# Mutating a nanobody against a DUF507 family protein

The target is a DUF507 family protein from Hippea: MALNKREIELLADKIAVNLLKDGNIRLLKDISLLKGIAKDVLEEDADKEKEIDAKTKELLRKFSSEIEKEGADSSKLFIMTKKKVAKKEGFLL

The starting nanobody, numbered sequentially along its chain: QVQLQESGGGLVQPGGSLRLSCIASGRTLSIRAVGWFRQVPGKERTFVSGILLRRGNTYYVNSVKGRFTISRDRAKNTVYLQMNSLKPEDTAVYYCAAFTKDRYGFYWGQGTQVTVSS

Predicted structure:
């Protein structure tokens, strides 16, 4: 599932902190800018994943009666189908 | 794993131009953003410019706005930094860094020297 706004904020903070440690970087002036860039990256990624989720749901909706009647593991089917949709679109989940 | 290789550095007079390249290899589909950083000996590495690879949003520190342009060629897995109107204070080792989704972390190139001097 795509990251939500709260998760994006927390992860962007962690990414900015890790960059300071990993890169021997002192970024007092740049920390706000780098955090903003990290948020933009994560938001771009989440938006694309939501698009893929929607395409996956629509594809499975076309077969929904068969899935529901059989009691199939719809969670596992969703995950497998989503990977195929993402691969077709060149997006690494 | 992602490997980055910078090129295009050199010696140039004030007011001159250089174009840096950052070529990525390995698991390049995992790269979400690429940035340029620079480091003067005895000082800390600082951010210069960055680009989001899918949307193409660009970012610059104020000291290089209007002079530097970051761009990408997605087919070649390459990010460029066009540096115009170079000043002596732009002298540094320039590093590219790739931010990747698979680790939410960074891979670094080896650096390329840019020297702006009369």
């Amino acid at each position: 599932m795509a990251l939500n706004k709260r998760e994006i904020e927390l992860l962007a903070d962690k990414i900015a902190v890790n960059l300071l440690k990993d890169g021997n970087i002192r970024l007092l002036k740049d920390i706000s800018l780098l955090k903003g860039i990290a948020k933009d990256v994560l938001e771009e990624d989440a938006d694309k994943e939501k698009e893929i989720d929607a395409k996956t749901k629509e594809l499975l909706r076309k077969f929904s009666s068969e899935i529901e009647k059989e009691g199939a593991d719809s969670s596992k089917l969703f995950i497998m189908t989503k990977k195929k949709v993402a691969k077709k679109e060149g997006f690494l989940l | 794993q992602v490997q980055l290789q910078e090129s295009g550095g050199g010696l140039v007079q004030p007011g001159g131009s250089l174009r840096l390249s950052c070529i990525a290899s390995g698991r390049t589909l995992s790269i979400r953003a690429v940035g340029w950083f620079r480091q003067v000996p005895g000082k800390e590495r600082t951010f210069v410019s960055g680009i989001l690879l899918r949307r193409g949003n660009t970012y610059y520190v104020n000291s290089v706005k209007g002079r530097f342009t970051i761009s990408r060629d997605r087919a070649k897995n390459t990010v460029y930094l066009q540096m115009n109107s170079l000043k002596p204070e732009d002298t540094a080792v320039y590093y590219c860094a790739a931010f990747t989704k698979d680790r939410y972390g960074f891979y670094w190139g080896q650096g390329t020297q840019v020297t702006v001097s009369s």

All structures and outcomes here come from computational predictions of the binding interface, not from measurements.

## Trial 1: R32P and L52N

The binder's R32, in CDR1, forms a salt bridge with target D45, touches V41 and F91, and hydrogen-bonds to the L92 backbone. Its L52, in CDR2, lies against target D40, V41 and E44.

If we introduce R32P and L52N, we see far looser predicted binding, with no reliable bound structure. Proline cannot reproduce arginine's polar bonds and asparagine is less hydrophobic than leucine, so either could be responsible. The starting design remains the baseline.

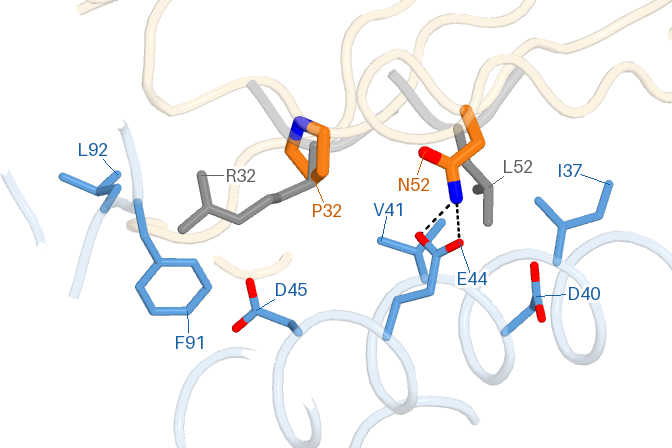
R32P and L52N near target V41, E44 and D45, with old side chains gray, new ones orange and target residues blue. Dashes in these pictures mark polar contacts in a single prediction; a bond that most other predictions lack is treated as absent in the text.

## Trial 2: F99Y and Y104H

In the binder's CDR3, F99 rests on target I15 and V41, and Y104 on L11, I15 and L42.

Engineered into the baseline, F99Y and Y104H preserve predicted binding. Y99 keeps the same partners, while H104 only grazes target L11 and I15. Binder K101 gains a hydrogen bond to the target's L92 backbone, perhaps compensating. Neither mutation is kept.

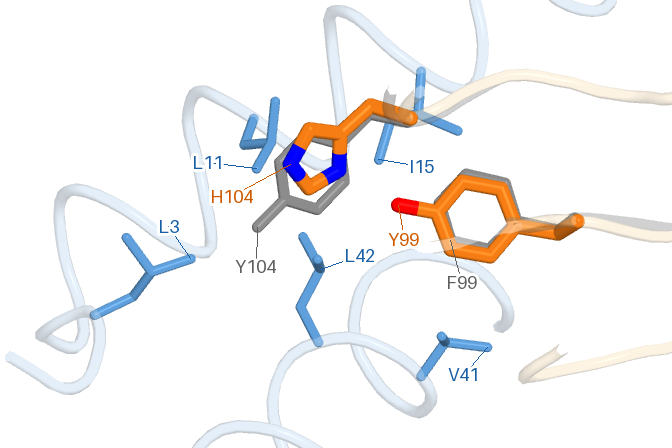
F99Y and Y104H beside target L11, I15, V41 and L42.

## Trial 3: R32H, Y59R and Y104R

The binder's Y59, in CDR2, touches target I37 and hydrogen-bonds to D40. R32 pairs with target D45, and Y104 covers L11, I15 and L42.

With R32H, Y59R and Y104R present, the predicted hold weakens sharply, and they are dropped. No credible complex emerges. Histidine probably loses the salt bridge, and both arginines bring charge to partly hydrophobic sites.

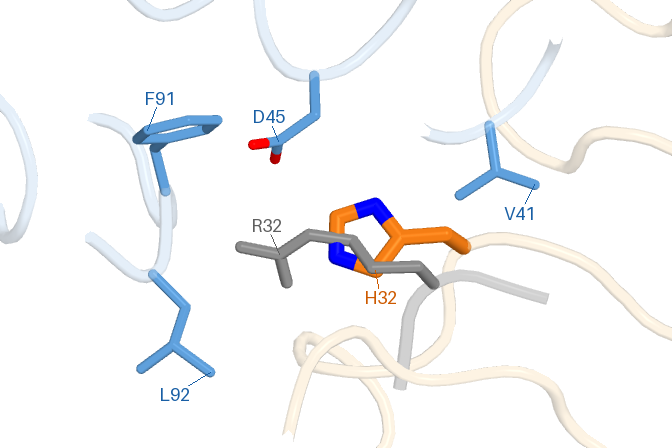
R32H near target V41, D45, F91 and L92.

## Trial 4: L29F, F99A and Y104F

Binder L29, in CDR1, brushes target G90 and L92, while F99 and Y104 share target I15.

Introducing L29F, F99A and Y104F gives much looser predicted binding, so the baseline stands. The model finds no convincing placement. Alanine could leave a gap over target I15 and V41, though its effect is not isolated.

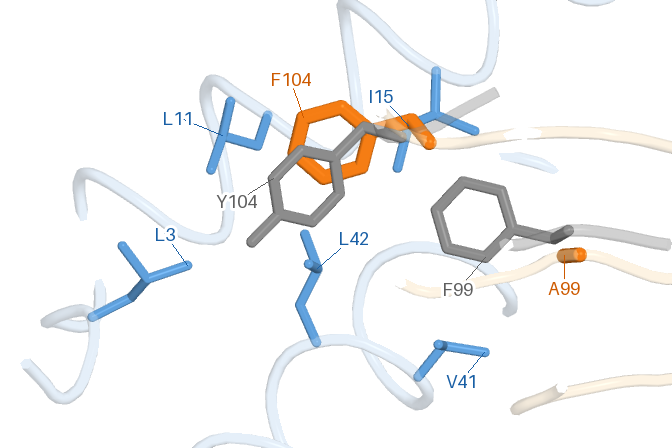
F99A and Y104F near target L11, I15, V41 and L42.

## Trial 5: K101R and Y104D

Binder K101, in CDR3, forms salt bridges with target D45 and E49 and touches L93. Y104 sits on target L11, I15 and L42.

Built into the baseline, K101R and Y104D leave predicted binding about level and are not adopted. R101 keeps the bridge to target D45 and reaches L42, while D104 retains only L11. Apparently a ring at 104 is dispensable in this combination.

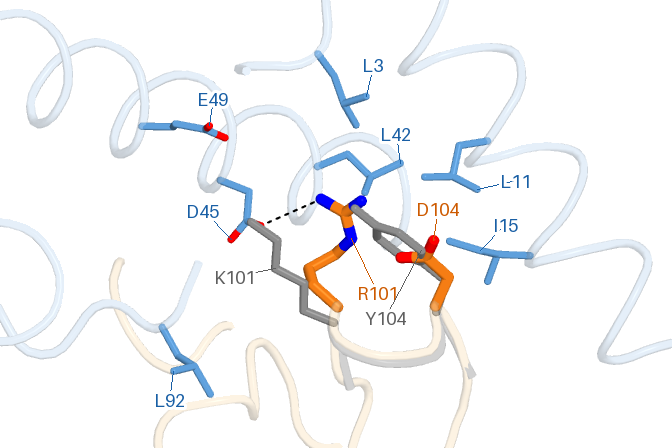
K101R and Y104D with target L11, L42, D45 and E49.

## Trial 6: K101Y and Y104Q

The same binder residues change: K101, paired with target D45 and E49, and Y104, on the hydrophobic patch around I15.

Provided K101Y and Y104Q are present, the predicted hold loosens, and we discard them. Y101 hydrogen-bonds to target D45, and Q104 shifts to K14 and N18. Binder R32 loses its bond to the target backbone. Giving up the salt bridges and hydrophobic cover together plausibly explains the decline.

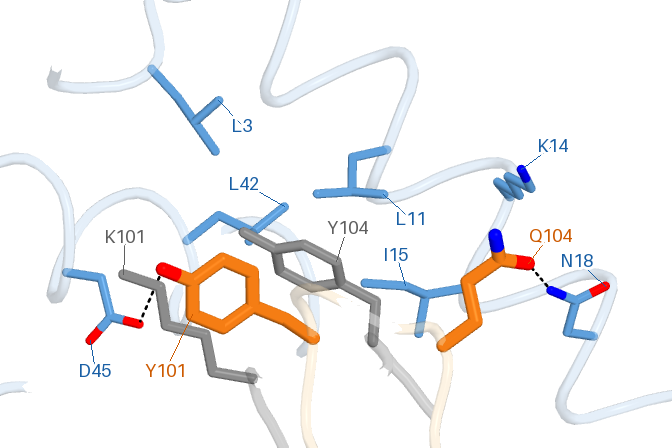
K101Y and Y104Q with target K14, N18, L42 and D45.

## Trial 7: R55S and F106V

Binder R55, in CDR2, bonds through its backbone to target E44 and forms a salt bridge with D47. F106, in CDR3, covers target I15 and L19.

If we make R55S and F106V, predicted binding stays steady and the baseline is unchanged. S55 hydrogen-bonds to target E44, V106 keeps only L19, and binder W108 loses L19 and G23. The bridge to target D47 seems expendable.

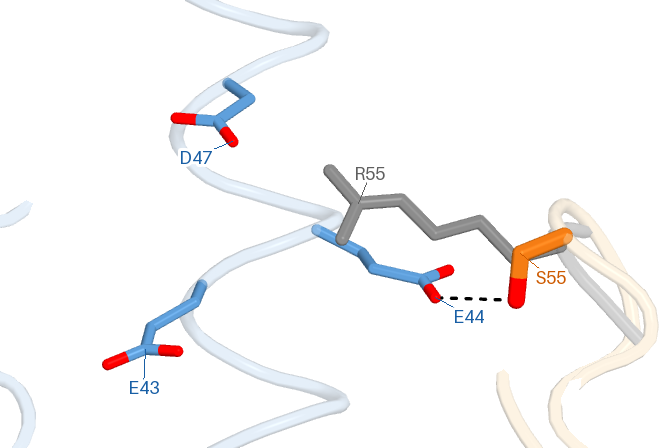
R55S beside target E43, E44 and D47.

## Trial 8: L29V, R32Y and R54E

Binder L29 skims target G90 and L92, and R32 bridges to D45. R54, in CDR2, touches target E44 near the like-charged K48.

Added to the baseline, L29V, R32Y and R54E loosen predicted binding and are set aside. V29 grazes target G90, and Y32 hydrogen-bonds to D45 but gives up F91 and L92. E54 avoids the repulsion from target K48 yet sits against the acidic E44, possibly exchanging one unfavorable pairing for another.

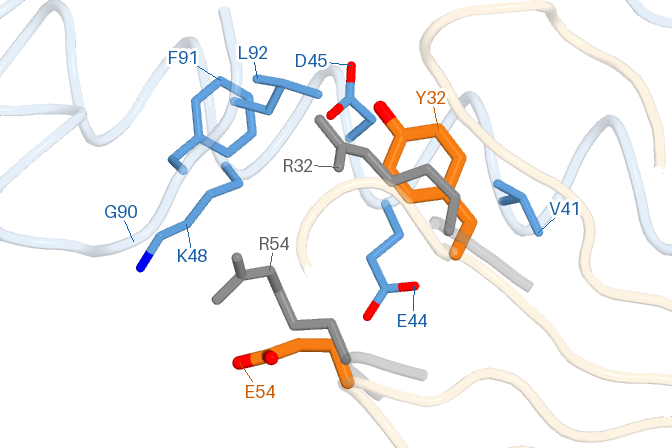
R32Y and R54E with target V41, E44, D45 and K48.

## Trial 9: R32L, F99Y and K101W

Binder R32 and K101 both form salt bridges with target D45, and F99 contacts I15 and V41.

With R32L, F99Y and K101W in place, the predicted hold is far weaker, and none is kept. There is no dependable bound structure. Since Y99 was tolerated in trial 2, the likelier problem is surrounding target D45 with hydrophobic side chains.

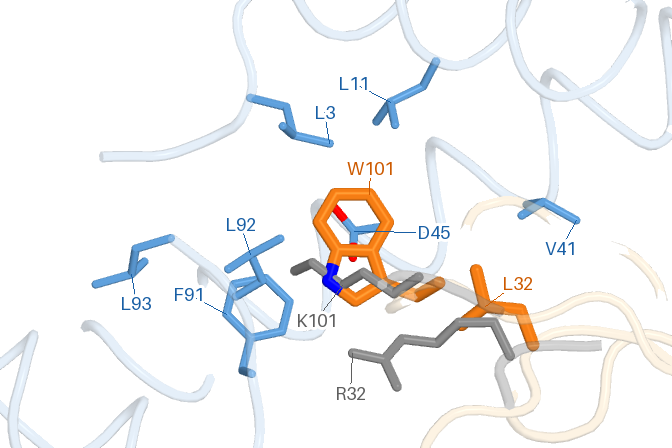
R32L and K101W near target D45, F91, L92 and L93.

## Trial 10: S30P, Y104F and F106L

Binder S30, in CDR1, lightly touches target L92. Y104 and F106 together span target L11, I15, L19 and L42.

Introducing S30P, Y104F and F106L gives looser predicted binding, so the baseline stays. P30 settles against target L92, but F104 loses L42 and L106 loses I15. Binder R32 also loses its bond to the target backbone. Thinner packing may contribute, as may proline's constraint on CDR1.

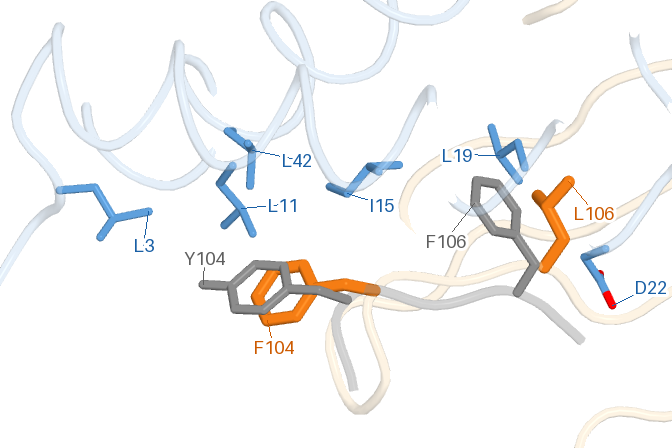
Y104F and F106L with target L11, I15, L19 and L42.

## Trial 11: R32Y, N57R and F99L

Binder R32 engages target V41, D45, F91 and L92, and F99 rests on I15 and V41. N57, in CDR2, has no consistent target contact.

Engineered into the baseline, R32Y, N57R and F99L tighten predicted binding, and this becomes the new baseline. Y32 lies against target V41 and L42 and hydrogen-bonds to D45, L99 keeps phenylalanine's partners, and R57 forms a salt bridge with D40. Binder K101 now bonds to the target's L92 backbone, while R55 loses its bridge to D47. Charge pairing from a previously idle position is an attractive explanation, but no mutation is isolated.

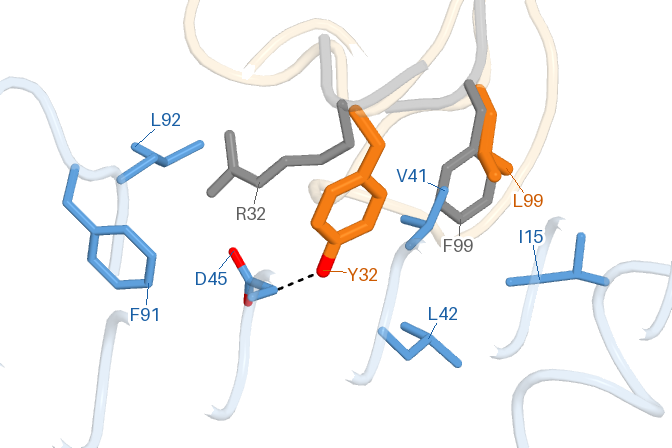
R32Y and F99L with target I15, V41, L42 and D45.

## Trial 12: Y59F, Y104N and F106Y

Binder Y59 hydrogen-bonds to target D40, and F106 covers I15 and L19. Y104 retains its hydrophobic partners and now bonds through its backbone to target N18.

Provided Y59F, Y104N and F106Y are present, the predicted hold loosens greatly, and they are discarded. No trustworthy complex forms in the model. Removing the hydroxyl at 59 while adding polarity over target I15 could be costly on both counts.

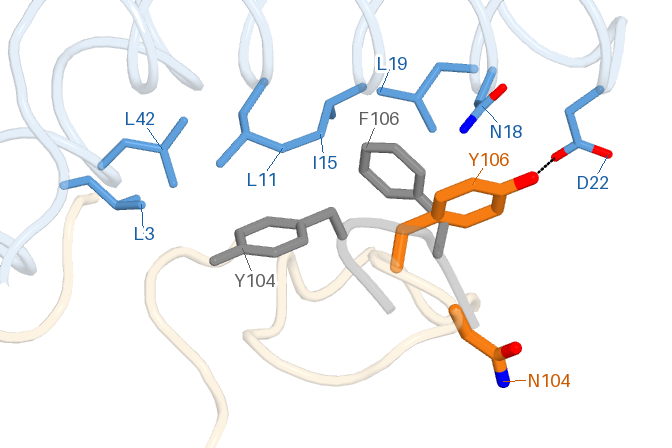
Y104N and F106Y near target L11, I15, N18 and L19.

## Trial 13: Y32R, R54Y and Y59W

Binder Y32 hydrogen-bonds to target D45, R54 now touches K48 and F91, and Y59 bonds to D40 beside I37.

If we introduce Y32R, R54Y and Y59W, predicted binding is far looser, and the baseline stands. R32 recovers its bridge to target D45, Y54 touches E44, and W59 contacts I37 and D40 without the hydrogen bond. Framework F47 also loses its backbone bond to target D30. Tryptophan may fit poorly, though these contacts hardly explain so large a drop.

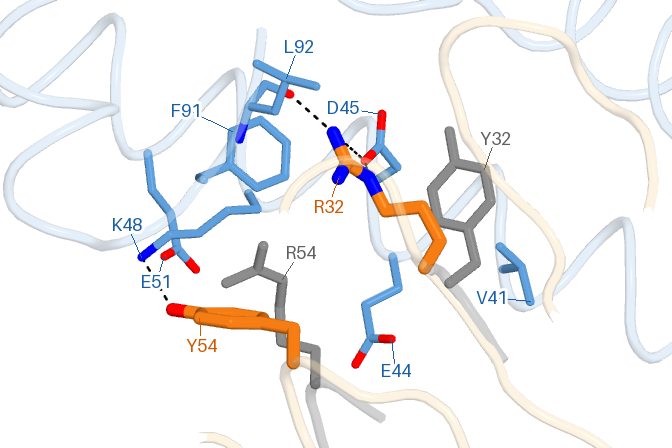
Y32R and R54Y with target E44, D45, K48 and F91.

## Trial 14: Y59Q, L99V and Y104L

Binder Y59 contacts target I37 and D40, L99 contacts I15 and V41, and Y104 spans L11, I15 and L42.

Built into the baseline, Y59Q, L99V and Y104L greatly weaken predicted binding and are dropped. The nanobody finds no reliable position. All three side chains shrink, perhaps leaving too little to pack against the target's helices.

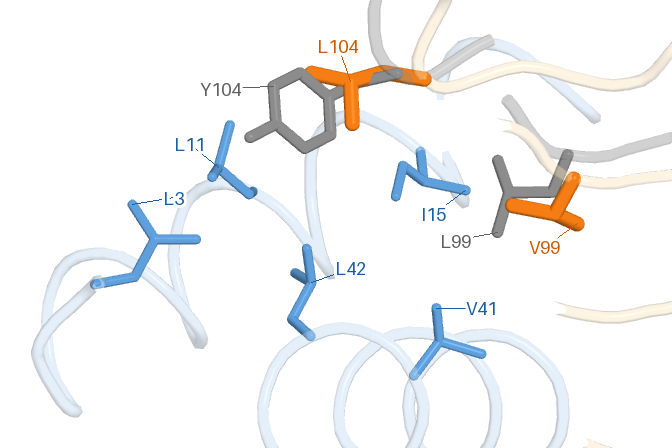
L99V and Y104L near target L11, I15, V41 and L42.

## Trial 15: L52Y, R55K and K101S

Binder L52 lies against target D40, V41 and E44, R55 touches E44, and K101 engages D45 and L92.

With L52Y, R55K and K101S present, the predicted hold is much looser, and none is retained. No convincing complex results. Tyrosine may crowd the helix, and serine probably cannot reach target D45; the conservative R55K seems less suspect.

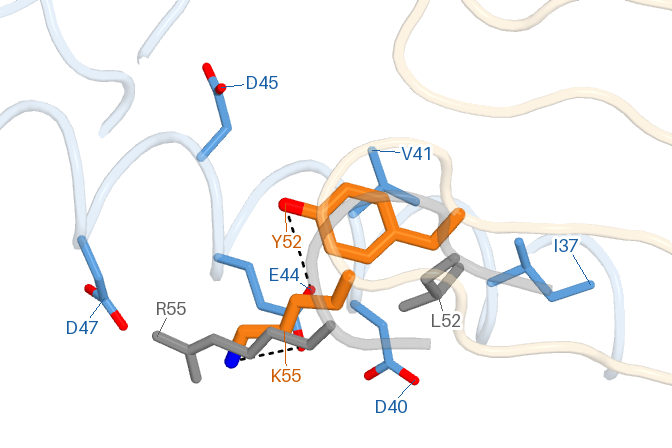
L52Y and R55K near target D40, V41, E44 and D47.

## Trial 16: K101R and F106V

Binder K101 pairs with target D45 and bonds to the L92 backbone, while F106 covers I15 and L19.

Introducing K101R and F106V gives looser predicted binding, so the baseline stays. R101 keeps those bonds and adds the target's L93 backbone, but V106 loses I15, and framework contacts with target N24 and L27 disappear. Lost packing may be the cause, although each mutation was tolerated earlier in other company.

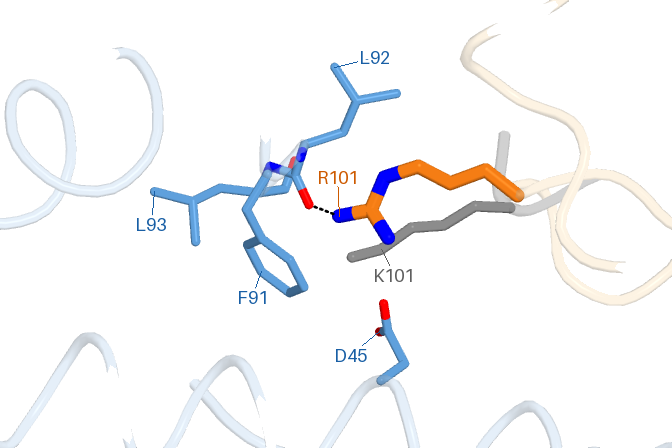
K101R with target D45, F91, L92 and L93.

## Trial 17: Y32R, R55S and K101R

Binder Y32 and K101 converge on target D45, and R55 leans on E44.

Added to the baseline, Y32R, R55S and K101R preserve predicted binding and are not carried forward. Both arginines bridge to target D45, R101 also reaches E49, and S55 hydrogen-bonds to E44. Extra salt bridges bring no net gain, perhaps because exposed charges are already well solvated. Arginine at 32 thus seems unlikely to explain trial 13 by itself.

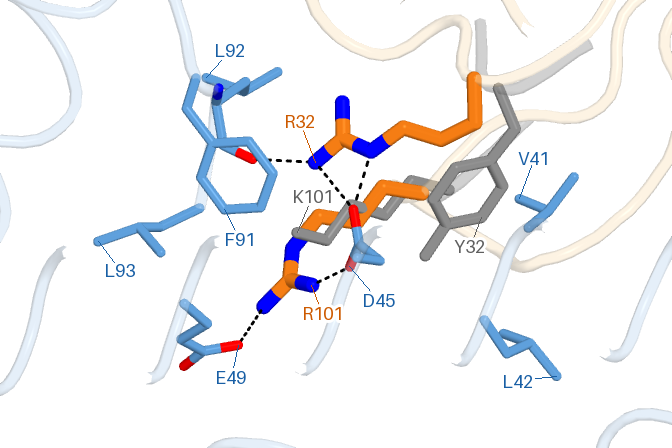
Y32R and K101R with target D45, E49, F91 and L92.

## Trial 18: L53W and R55S

Binder L53, in CDR2, makes no persistent target contact, and R55 rests against target E44.

Provided L53W and R55S are present, the predicted hold tightens, and both are kept. S55 hydrogen-bonds to target E44, W53 still has no stable target partner, and binder L99 loses target V41. The contacts do not explain the gain well. Since S55 appeared in two level trials, W53 may help indirectly by shaping the loop.

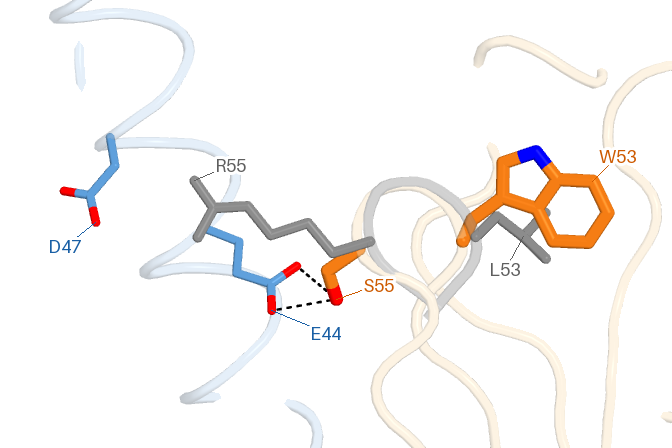
L53W and R55S with target E44 and D47.

## The best design

The best design carries R32Y, L53W, R55S, N57R and F99L: QVQLQESGGGLVQPGGSLRLSCIASGRTLSIYAVGWFRQVPGKERTFVSGILWRSGRTYYVNSVKGRFTISRDRAKNTVYLQMNSLKPEDTAVYYCAALTKDRYGFYWGQGTQVTVSS

It is predicted to bind far better than the starting nanobody, with moderate confidence in the modelled interface.

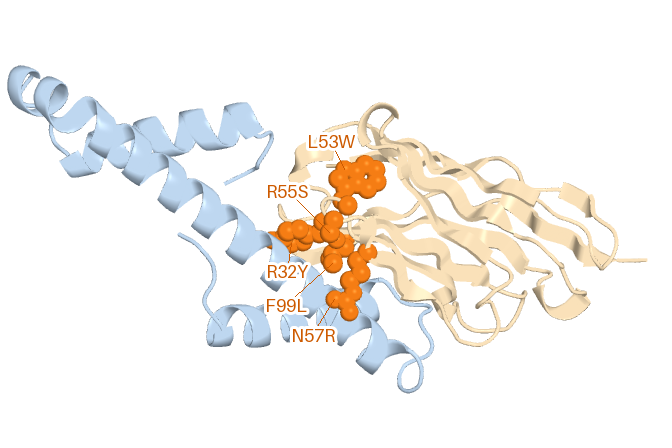
The final complex, with the target pale blue, the binder pale orange and the mutated side chains as orange spheres.

## What this target wants

Mutations always came in groups, so these preferences are inferences. Along the target's acidic helix, the predictions favor polar and basic partners: binder tyrosine or arginine at 32 and lysine, or sometimes arginine, at 101 for D45; arginine at 57 and tyrosine at 59 for D40; and serine at 55 for E44. Leucine suits binder position 52, with tryptophan beside it at 53.

Over target L11, I15, L19 and L42, they favor substantial hydrophobic side chains: binder L99, Y104 and F106, although 104 and 106 sometimes tolerate smaller residues. The framework contributes too, with binder F37 on target I25, F47 on L33, L34 and I37, and W108 on L19.

The predictions argue against replacing binder Y59 or L52, shrinking position 99 below leucine, removing the positive charge at 101, or leaving position 32 without a long side chain that can bond to target D45.